Q: The target is a PssE/Cps14G family polysaccharide biosynthesis glycosyltransferase from Bacillaceae.

Target sequence: MIFVTVGTQKFPFDRLFIELDRLIGEGLLKEEVIAQIGYTKYQPKNFSTSQFLTEDEVEKYMNSSKIVITHAGTSSIINCMKKKKKTVVIPRLSKFNEHIDDHQIEIATLFKEKNAVELVENIEDLQKKIQECESKEYNFLTFDNQLLLASIRDYITGN

Starting nanobody, numbered sequentially along the chain: QVQLVESGGGLVQAGDSLTLSCAASGRTSDVFVMGWFRQHPGKEREFVASIEVIGGGTYYADSVKGRFTISRDDVKNMVYLQMNSLKPEDTAVYYCAAGLSEDNPDEVGAYNYWGQGTQVTVSS

Computed backbone of the complex, before any changes:
Amino acid sequence: MIFVTVGTQKFPFDRLFIELDRLIGEGLLKEEVIAQIGYTKYQPKNFSTSQFLTEDEVEKYMNSSKIVITHAGTSSIINCMKKKKKTVVIPRLSKFNEHIDDHQIEIATLFKEKNAVELVENIEDLQKKIQECESKEYNFLTFDNQLLLASIRDYITGN
Amino acid sequence: QVQLVESGGGLVQAGDSLTLSCAASGRTSDVFVMGWFRQHPGKEREFVASIEVIGGGTYYADSVKGRFTISRDDVKNMVYLQMNSLKPEDTAVYYCAAGLSEDNPDEVGAYNYWGQGTQVTVSS
Repeated sequence: MIFVTVGTQKFPFDRLFIELDRLIGEGLLKEEVIAQIGYTKYQPKNFSTSQFLTEDEVEKYMNSSKIVITHAGTSSIINCMKKKKKTVVIPRLSKFNEHIDDHQIEIATLFKEKNAVELVENIEDLQKKIQECESKEYNFLTFDNQLLLASIRDYITGN
Repeated sequence: QVQLVESGGGLVQAGDSLTLSCAASGRTSDVFVMGWFRQHPGKEREFVASIEVIGGGTYYADSVKGRFTISRDDVKNMVYLQMNSLKPEDTAVYYCAAGLSEDNPDEVGAYNYWGQGTQVTVSS
């Protein structure tokens, strides 16, 4: 099972769900998909979706997943690391009206450089990155939250 | 579960300064945003300020920009609201809040845990 979660920002993320729906509909991705889609306007035809999930539902689907697909929200990524989940990250981009700015690219790049996540820069690569993610080993960062917070803060602020 | 305890409220004169404190305890490793909201009598809670636990990004309501400063002590799990140039319209119950996601930091619904509130009264 693949769990997809994209945060609660009041912006669509159609780009991800259109491609994911195509991959499943064309038989190119055969894993079961359960997705939290937030304010996405596109309605997938080929997998189960919910707009929002409770904390207990997120915990349940996260625990039963083989792979998590998510946006580059810091909380989303760190929660996957805490559960040692292989994670495919697609940053929200302002040019697609997915976020106010492009700061998620910086967050995603930081975690990719530490070999913690698989990064999708071009949505056309989604299938390839899912396949690579299945066979790769990742560095599930294990510091307590305070040390991780300081490291990420220093990176973002140029320290 | 996360517990939040506010302190530092009270009665002050217009033009005075006041510092509110919020102590967070419990499963604080899951907290990614902390904020202050206030509630005027008979009104809904309104956003005052928030701070991201990672990166330290701050957000302010327009009505408090330049007068209020939110800050955080990572070691102590404390969040502070420095309130300068207080006005009678700042009179409210102030609530500390904590969220499991940094999404939508100016919205009540983004926050999962709330303190009991501390009264701030600004006399003219």

A: All the structures and outcomes here are computed predictions, and none has been measured experimentally.

Q: The binder's D103, in CDR3, packs against and hydrogen-bonds to the target's T8 and Q9. How would D103Q change the interaction?

A: It is predicted to weaken it greatly, leaving no reliable binding pose. Glutamine is longer and uncharged, so this target loop may need aspartate's short reach, its charge, or both.

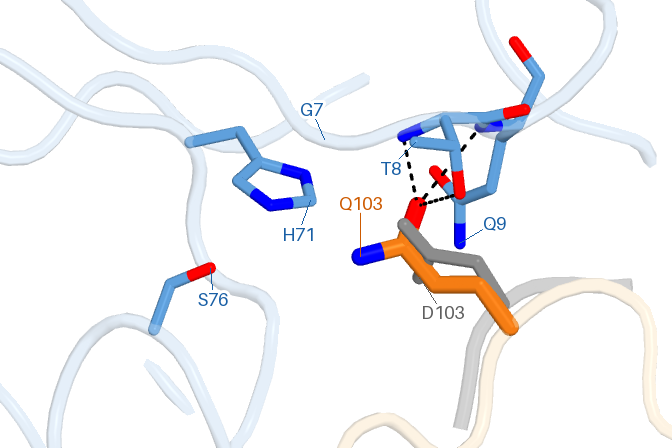
D103Q beside the target's G7, T8 and Q9, with the old side chain gray, the new one orange and target residues blue. In every panel, a dashed line is a polar contact in that particular model; some don't hold up in repeat predictions, and the text doesn't count them.

Q: The binder's D30 and E107 form salt bridges with the target's K82 and K10, respectively, and its S101 grazes target S75. Would D30A, S101D, D103K and E107D together bind better or worse?

A: Far worse, by prediction, with no dependable pose. Reversing the charge at binder position 103 is a plausible cause, though the substitutions can't be separated.

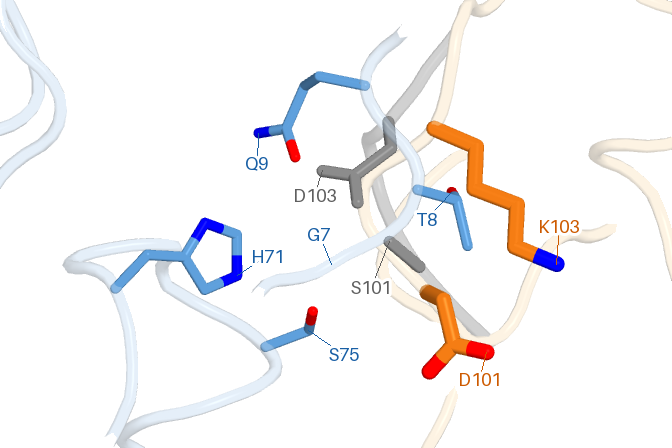
D103K and S101D, overlaid on the earlier pose near the target's T8, Q9 and S75.

Q: In the binder, S29 hydrogen-bonds through backbone to target K82 and N145, I54 rests on target T74, L149 and I152, E102 hydrogen-bonds to target T74 and S75, and Y113 brushes target E55. State how S29R, I54V, E102Q and Y113N alter the interaction.

A: The modelled interaction is greatly diminished, and the pose becomes uncertain. Shrinking a hydrophobic contact and neutralizing a hydrogen-bond acceptor could both contribute.

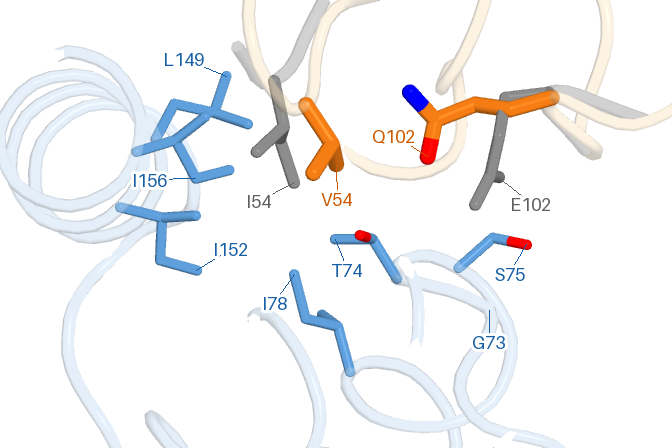
I54V and E102Q, overlaid on the earlier pose near the target's T74, S75, L149 and I152.

Q: The binder's N112, in CDR3, only skims the target's E55. What would N112L do?

A: It likely wouldn't change predicted binding. Leucine finds no lasting contact, although binder N104 gains a hydrogen bond to target T8. The position seems peripheral, and the starting design remains the baseline.

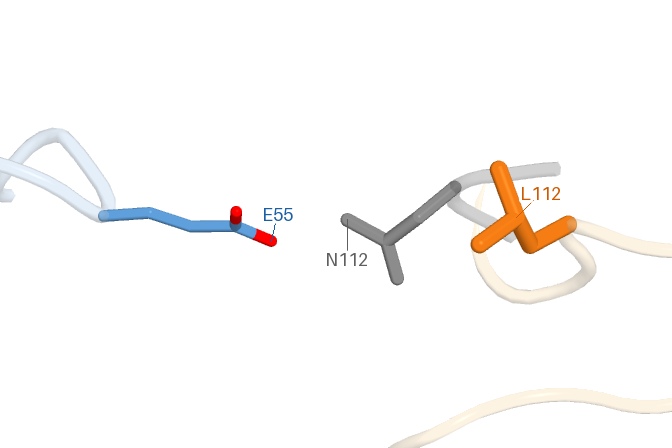
N112L near the target's E55.

Q: The binder's T28 has no stable contact, its S29 bonds to target K82 and N145, and its D103 and N104 both bond to the backbone of target T8. Is a mutant with T28A, S29E, D103S and N104H worth ordering?

A: Predicted binding drops sharply, with no trustworthy pose. Replacing both neighbors that hold the T8 loop may be responsible, but neither is isolated here.

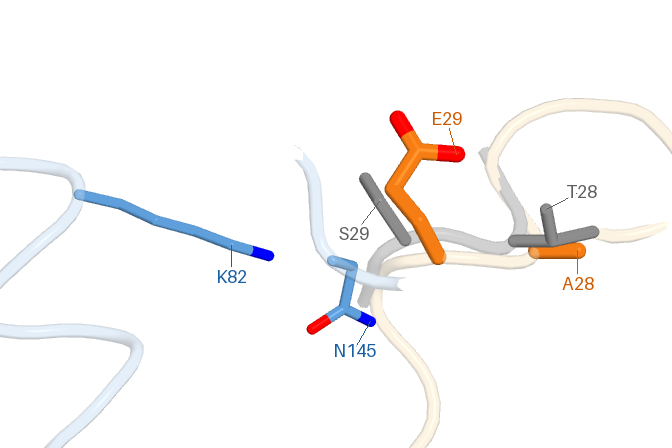
S29E and T28A, overlaid on the earlier pose near the target's K82 and N145.

Q: State how D103S alone, replacing the binder's contact with target T8 and Q9, alters the interaction.

A: It is greatly diminished in the prediction, again without a credible pose. Since both a small polar residue and a longer one fare badly, aspartate's carboxylate probably matters. Backbone NH groups in a loop often make good partners for one.

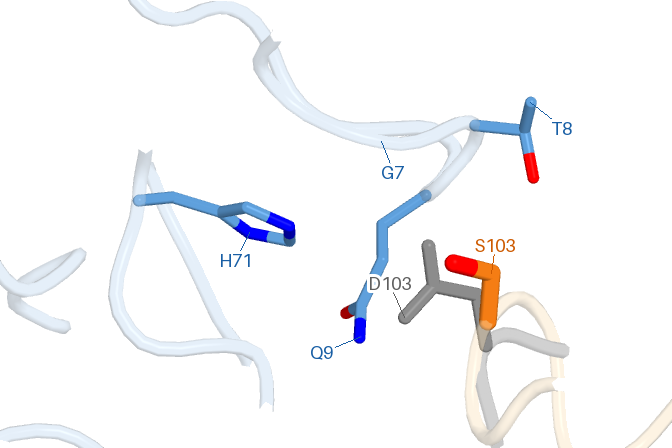
D103S beside the target's G7, T8, Q9 and H71.

Q: The binder's L100, in CDR3, lies against the target's E55. How would L100E change things?

A: It is predicted to strengthen binding, and this mutant becomes the baseline. The glutamate only grazes target S75, but the pose shifts. Binder F32 now packs on target T74, binder E52 hydrogen-bonds to target H103, and binder Y59 meets target I100, while the bond from S29 to target K82 goes. The benefit seems indirect, perhaps because a negative charge disfavors the old position beside E55.

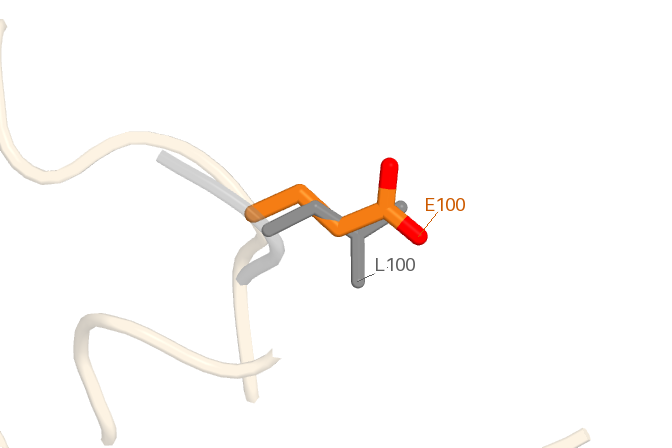
L100E, with the old binder overlaid on the new pose.

Q: In this baseline, binder S29 and A110 have no lasting contacts, G57 makes a backbone hydrogen bond with target H103, and E102 packs on target G73 and T74 while bonding to T74 and S75. Do S29L, G57P, E102D and A110D together bind better or worse?

A: Much worse, according to the prediction. Binder D102 still bonds to T74 and S75, but P57 merely packs on H103. The pose moves, taking F32 off target T74 and S75 and breaking D30's salt bridge, despite new contacts such as Y59 bonding to H103. Proline lacks a backbone NH and restricts the loop, which may contribute.

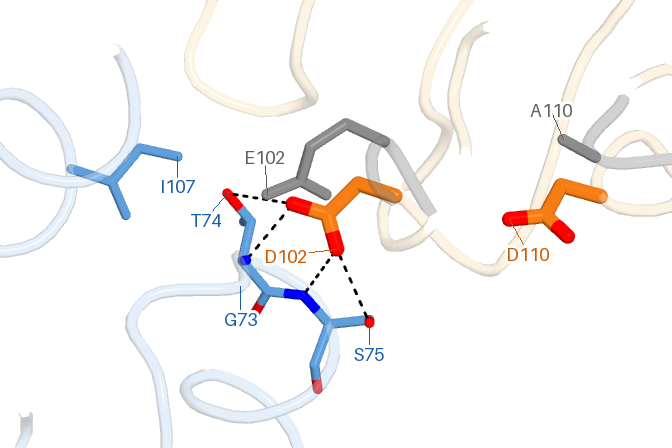
E102D and A110D, with the target's G73, T74, S75 and I107.

Q: The binder's N104 hydrogen-bonds to target T8, including its backbone. State how N104H alters the interaction.

A: The computed interaction is severely diminished, and no convincing pose emerges. Histidine can hydrogen-bond too, but its bulkier ring probably can't reproduce the geometry of asparagine's small amide.

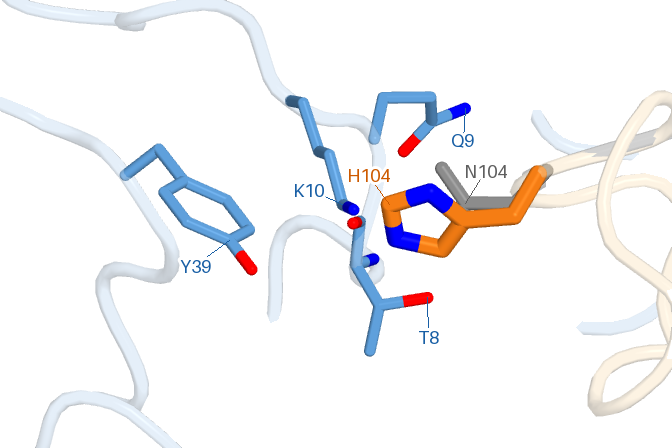
N104H, overlaid on the earlier pose near the target's T8, Q9 and K10.

Q: How would D30V, which replaces the CDR1 partner of the target's K82, change the interaction?

A: Predicted binding stays about the same, so the baseline keeps D30. Valine makes no persistent contact, and binder Y59 leaves target I100. The salt bridge appears dispensable, perhaps because water competes well for exposed charges.

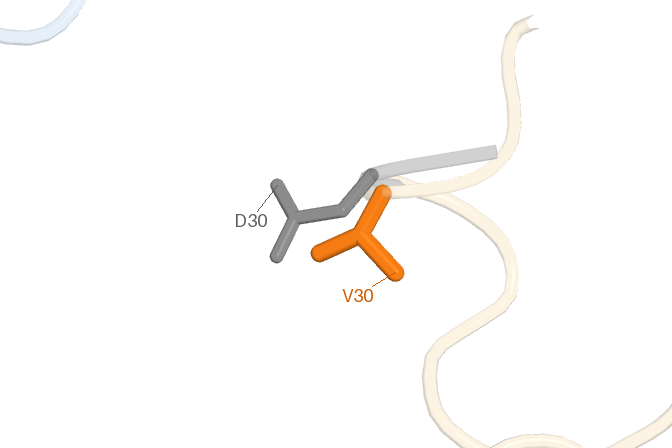
D30V, with the old binder overlaid on the new pose.

Q: Binder S29 has no stable partner, G57 bonds to target H103, E102 holds target G73 to S75, and D103 holds target G7 to Q9. Should I order the mutant with S29G, G57Y, E102R and D103L?

A: Expected binding falls steeply, with no reliable pose. Both CDR3 carboxylates give way to side chains that can't accept their hydrogen bonds, a likely cause, though the other substitutions may add to it.

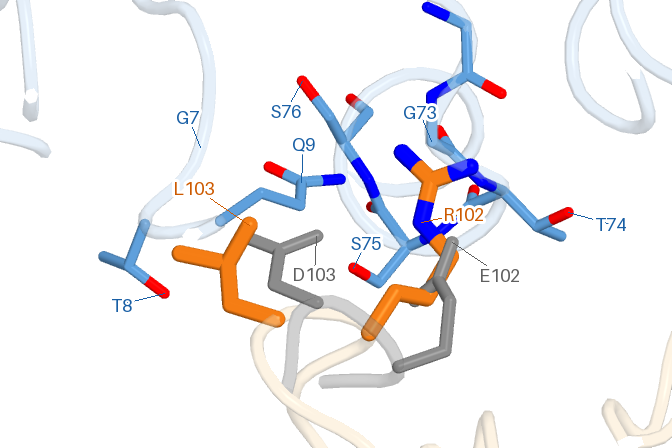
D103L and E102R, overlaid on the earlier pose near the target's T8, Q9, T74 and S75.

Q: State how E102D alone, at the binder's contact with target G73, T74 and S75, alters the interaction.

A: The predicted interaction is diminished. Aspartate still hydrogen-bonds to T74 and S75 and packs on T74, but no longer on G73. The shorter side chain probably preserves the polar chemistry while fitting this pose less snugly.

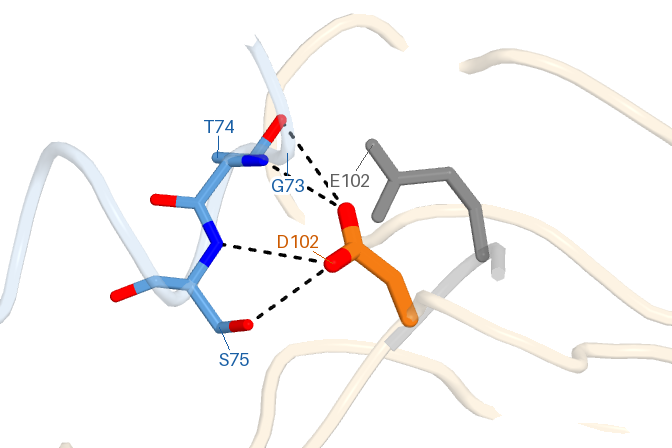
E102D beside the target's G73, T74 and S75.

Q: The binder's F32, in CDR1, sits on the target's T74, S75 and I78. How would F32L change binding?

A: It would weaken it greatly, the prediction says. Leucine touches target S75 and L149 instead, and the pose shifts. Some contacts appear elsewhere, but binder I54 loses target T74, Y59 loses target I100, and the K82 salt bridge breaks. A broad aromatic ring seems to seat the binder on this helix in a way leucine can't.

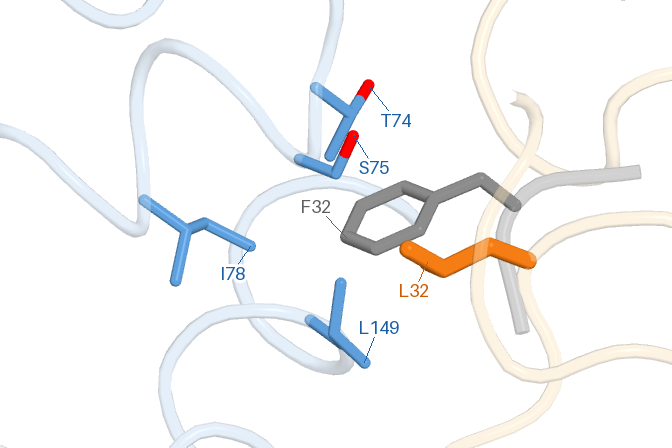
F32L with the target's T74, S75, I78 and L149.

Q: Binder V31 and A110 lack stable contacts, E52 in CDR2 hydrogen-bonds to target H103, and E102 holds target G73 to S75. Is the mutant with V31T, E52Y, E102D and A110D better or worse?

A: Better; predicted binding improves, and all four substitutions enter the baseline. Binder Y52 hydrogen-bonds to target H99 and D101 and packs on D101 and H103. D102 bonds only to target T74, D110 brushes target T8, and T31 stays free. Binder I54 trades target T74 for I107, N104 reaches the backbone of target K10, and P105 meets target I100, while D103 loses some packing.

Tyrosine is a plausible source of the gain, offering a ring and a hydroxyl where glutamate may have been repelled by target D101. It isn't isolated, however. E102D was unfavorable alone, so its effect is either outweighed or different in this setting.

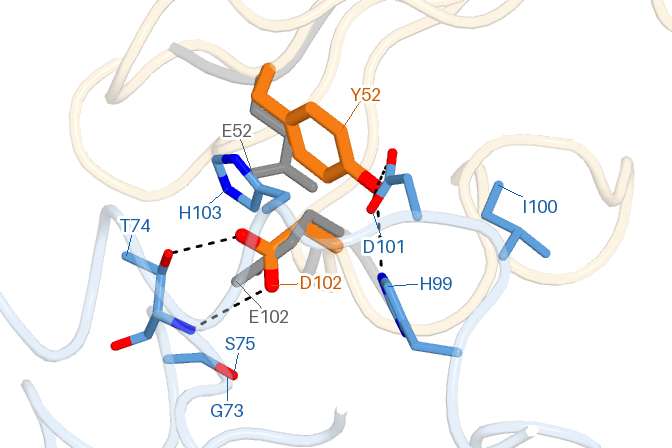
E102D and E52Y with the target's T74, H99, D101 and H103.

Q: Binder F32 covers target T74, S75 and I78, Y52 engages target H99, D101 and H103, V53 has no firm contact, and D110 grazes target T8. State how F32L, Y52S, V53L and D110S alter the interaction.

A: It is greatly diminished in the prediction, with no dependable pose. F32L was already damaging alone, and serine probably can't span the patch that tyrosine covers.

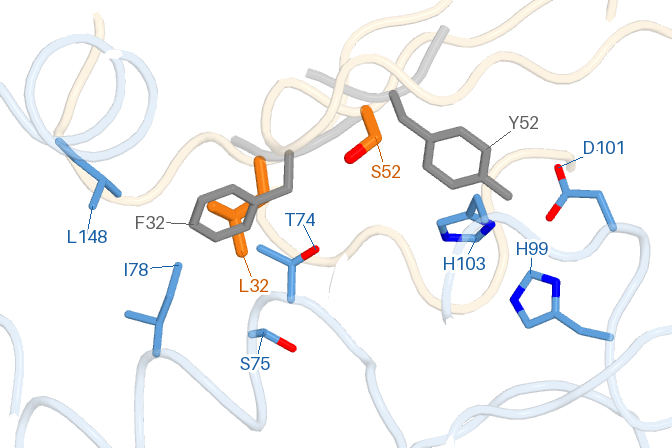
F32L and Y52S with the target's T74, S75, I78, H99, D101 and H103.

Q: The binder's S29 now packs on and hydrogen-bonds to the target's N145. How would S29L change the interaction?

A: It is predicted to weaken it. Leucine finds no steady partner, and although binder T31 gains target L149, F32 comes off target T74, S75 and I78. The larger, nonpolar residue may rearrange CDR1, costing more than serine's own contact.

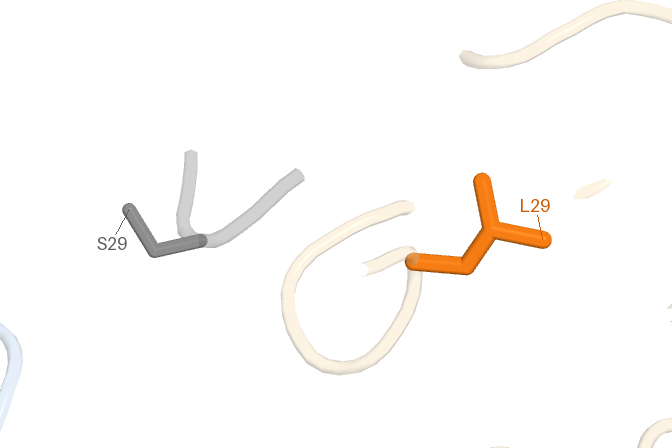
S29L, with the old binder overlaid on the new pose.

Q: Binder F32 rests on target T74, S75 and I78, G55 skims target E106 and I156, D103 holds target T8 and Q9, and E107 pairs with target K10. Would F32I, G55I, D103Q and E107Q together be better or worse?

A: Far worse in predicted binding. Binder I32 keeps only T74, and Q107 loses the salt bridge. I55 packs on target H103 and E106, and Q103 still bonds to T8 while reaching target H99, but binder Y52 loses its bond to H99 and I54 leaves target I107. New contacts apparently don't compensate for the lost ring and charges, though no single substitution can be blamed.

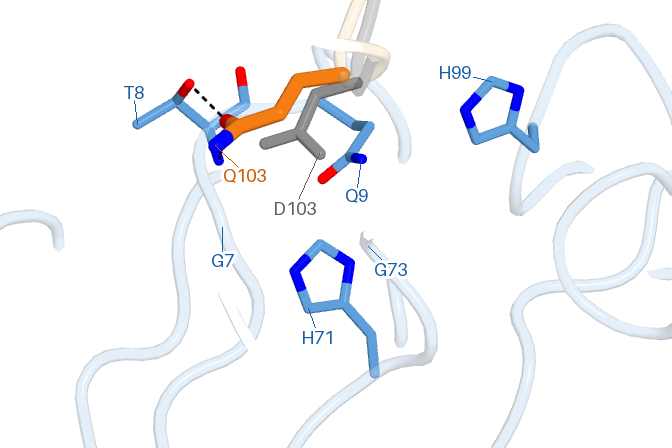
D103Q with the target's G7, T8, Q9 and H99.

Q: Which design is best overall?

A: The one carrying V31T, E52Y, L100E, E102D and A110D. It has a confidently modelled interface and is predicted to bind far better than the start.

Its sequence is: QVQLVESGGGLVQAGDSLTLSCAASGRTSDTFVMGWFRQHPGKEREFVASIYVIGGGTYYADSVKGRFTISRDDVKNMVYLQMNSLKPEDTAVYYCAAGESDDNPDEVGDYNYWGQGTQVTVSS

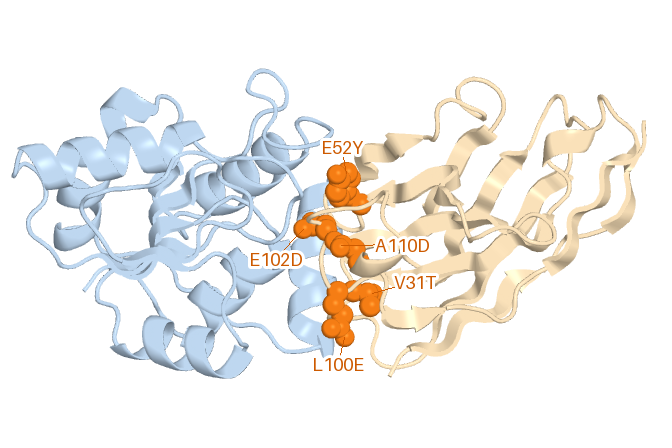
The whole final complex, with the target pale blue, the binder pale orange and side chains that differ from the start as orange spheres.

Q: What does this target want from a binder?

A: The predictions favor short polar side chains against the target's T8 to K10 loop, specifically aspartate at binder position 103 and asparagine at 104, with E107 pairing with target K10. They favor phenylalanine at 32 on the target's T74, S75 and I78, supported by a small polar serine at 29. Position 102 appears to suit a carboxylate beside target T74, with glutamate preferred in the one direct comparison. Glutamate is favored over leucine at 100, apparently through the pose.

With less direct evidence, they favor tyrosine at 52 against target H99, D101 and H103. Binder I54 adds hydrophobic packing on target I107 and I152, Y59 and P105 flank target I100, and framework D74 forms a salt bridge with target R153. Binder positions 30 and 112 look tolerant. The predictions argue against replacing D103, enlarging N104, and putting leucine at 29 or 32.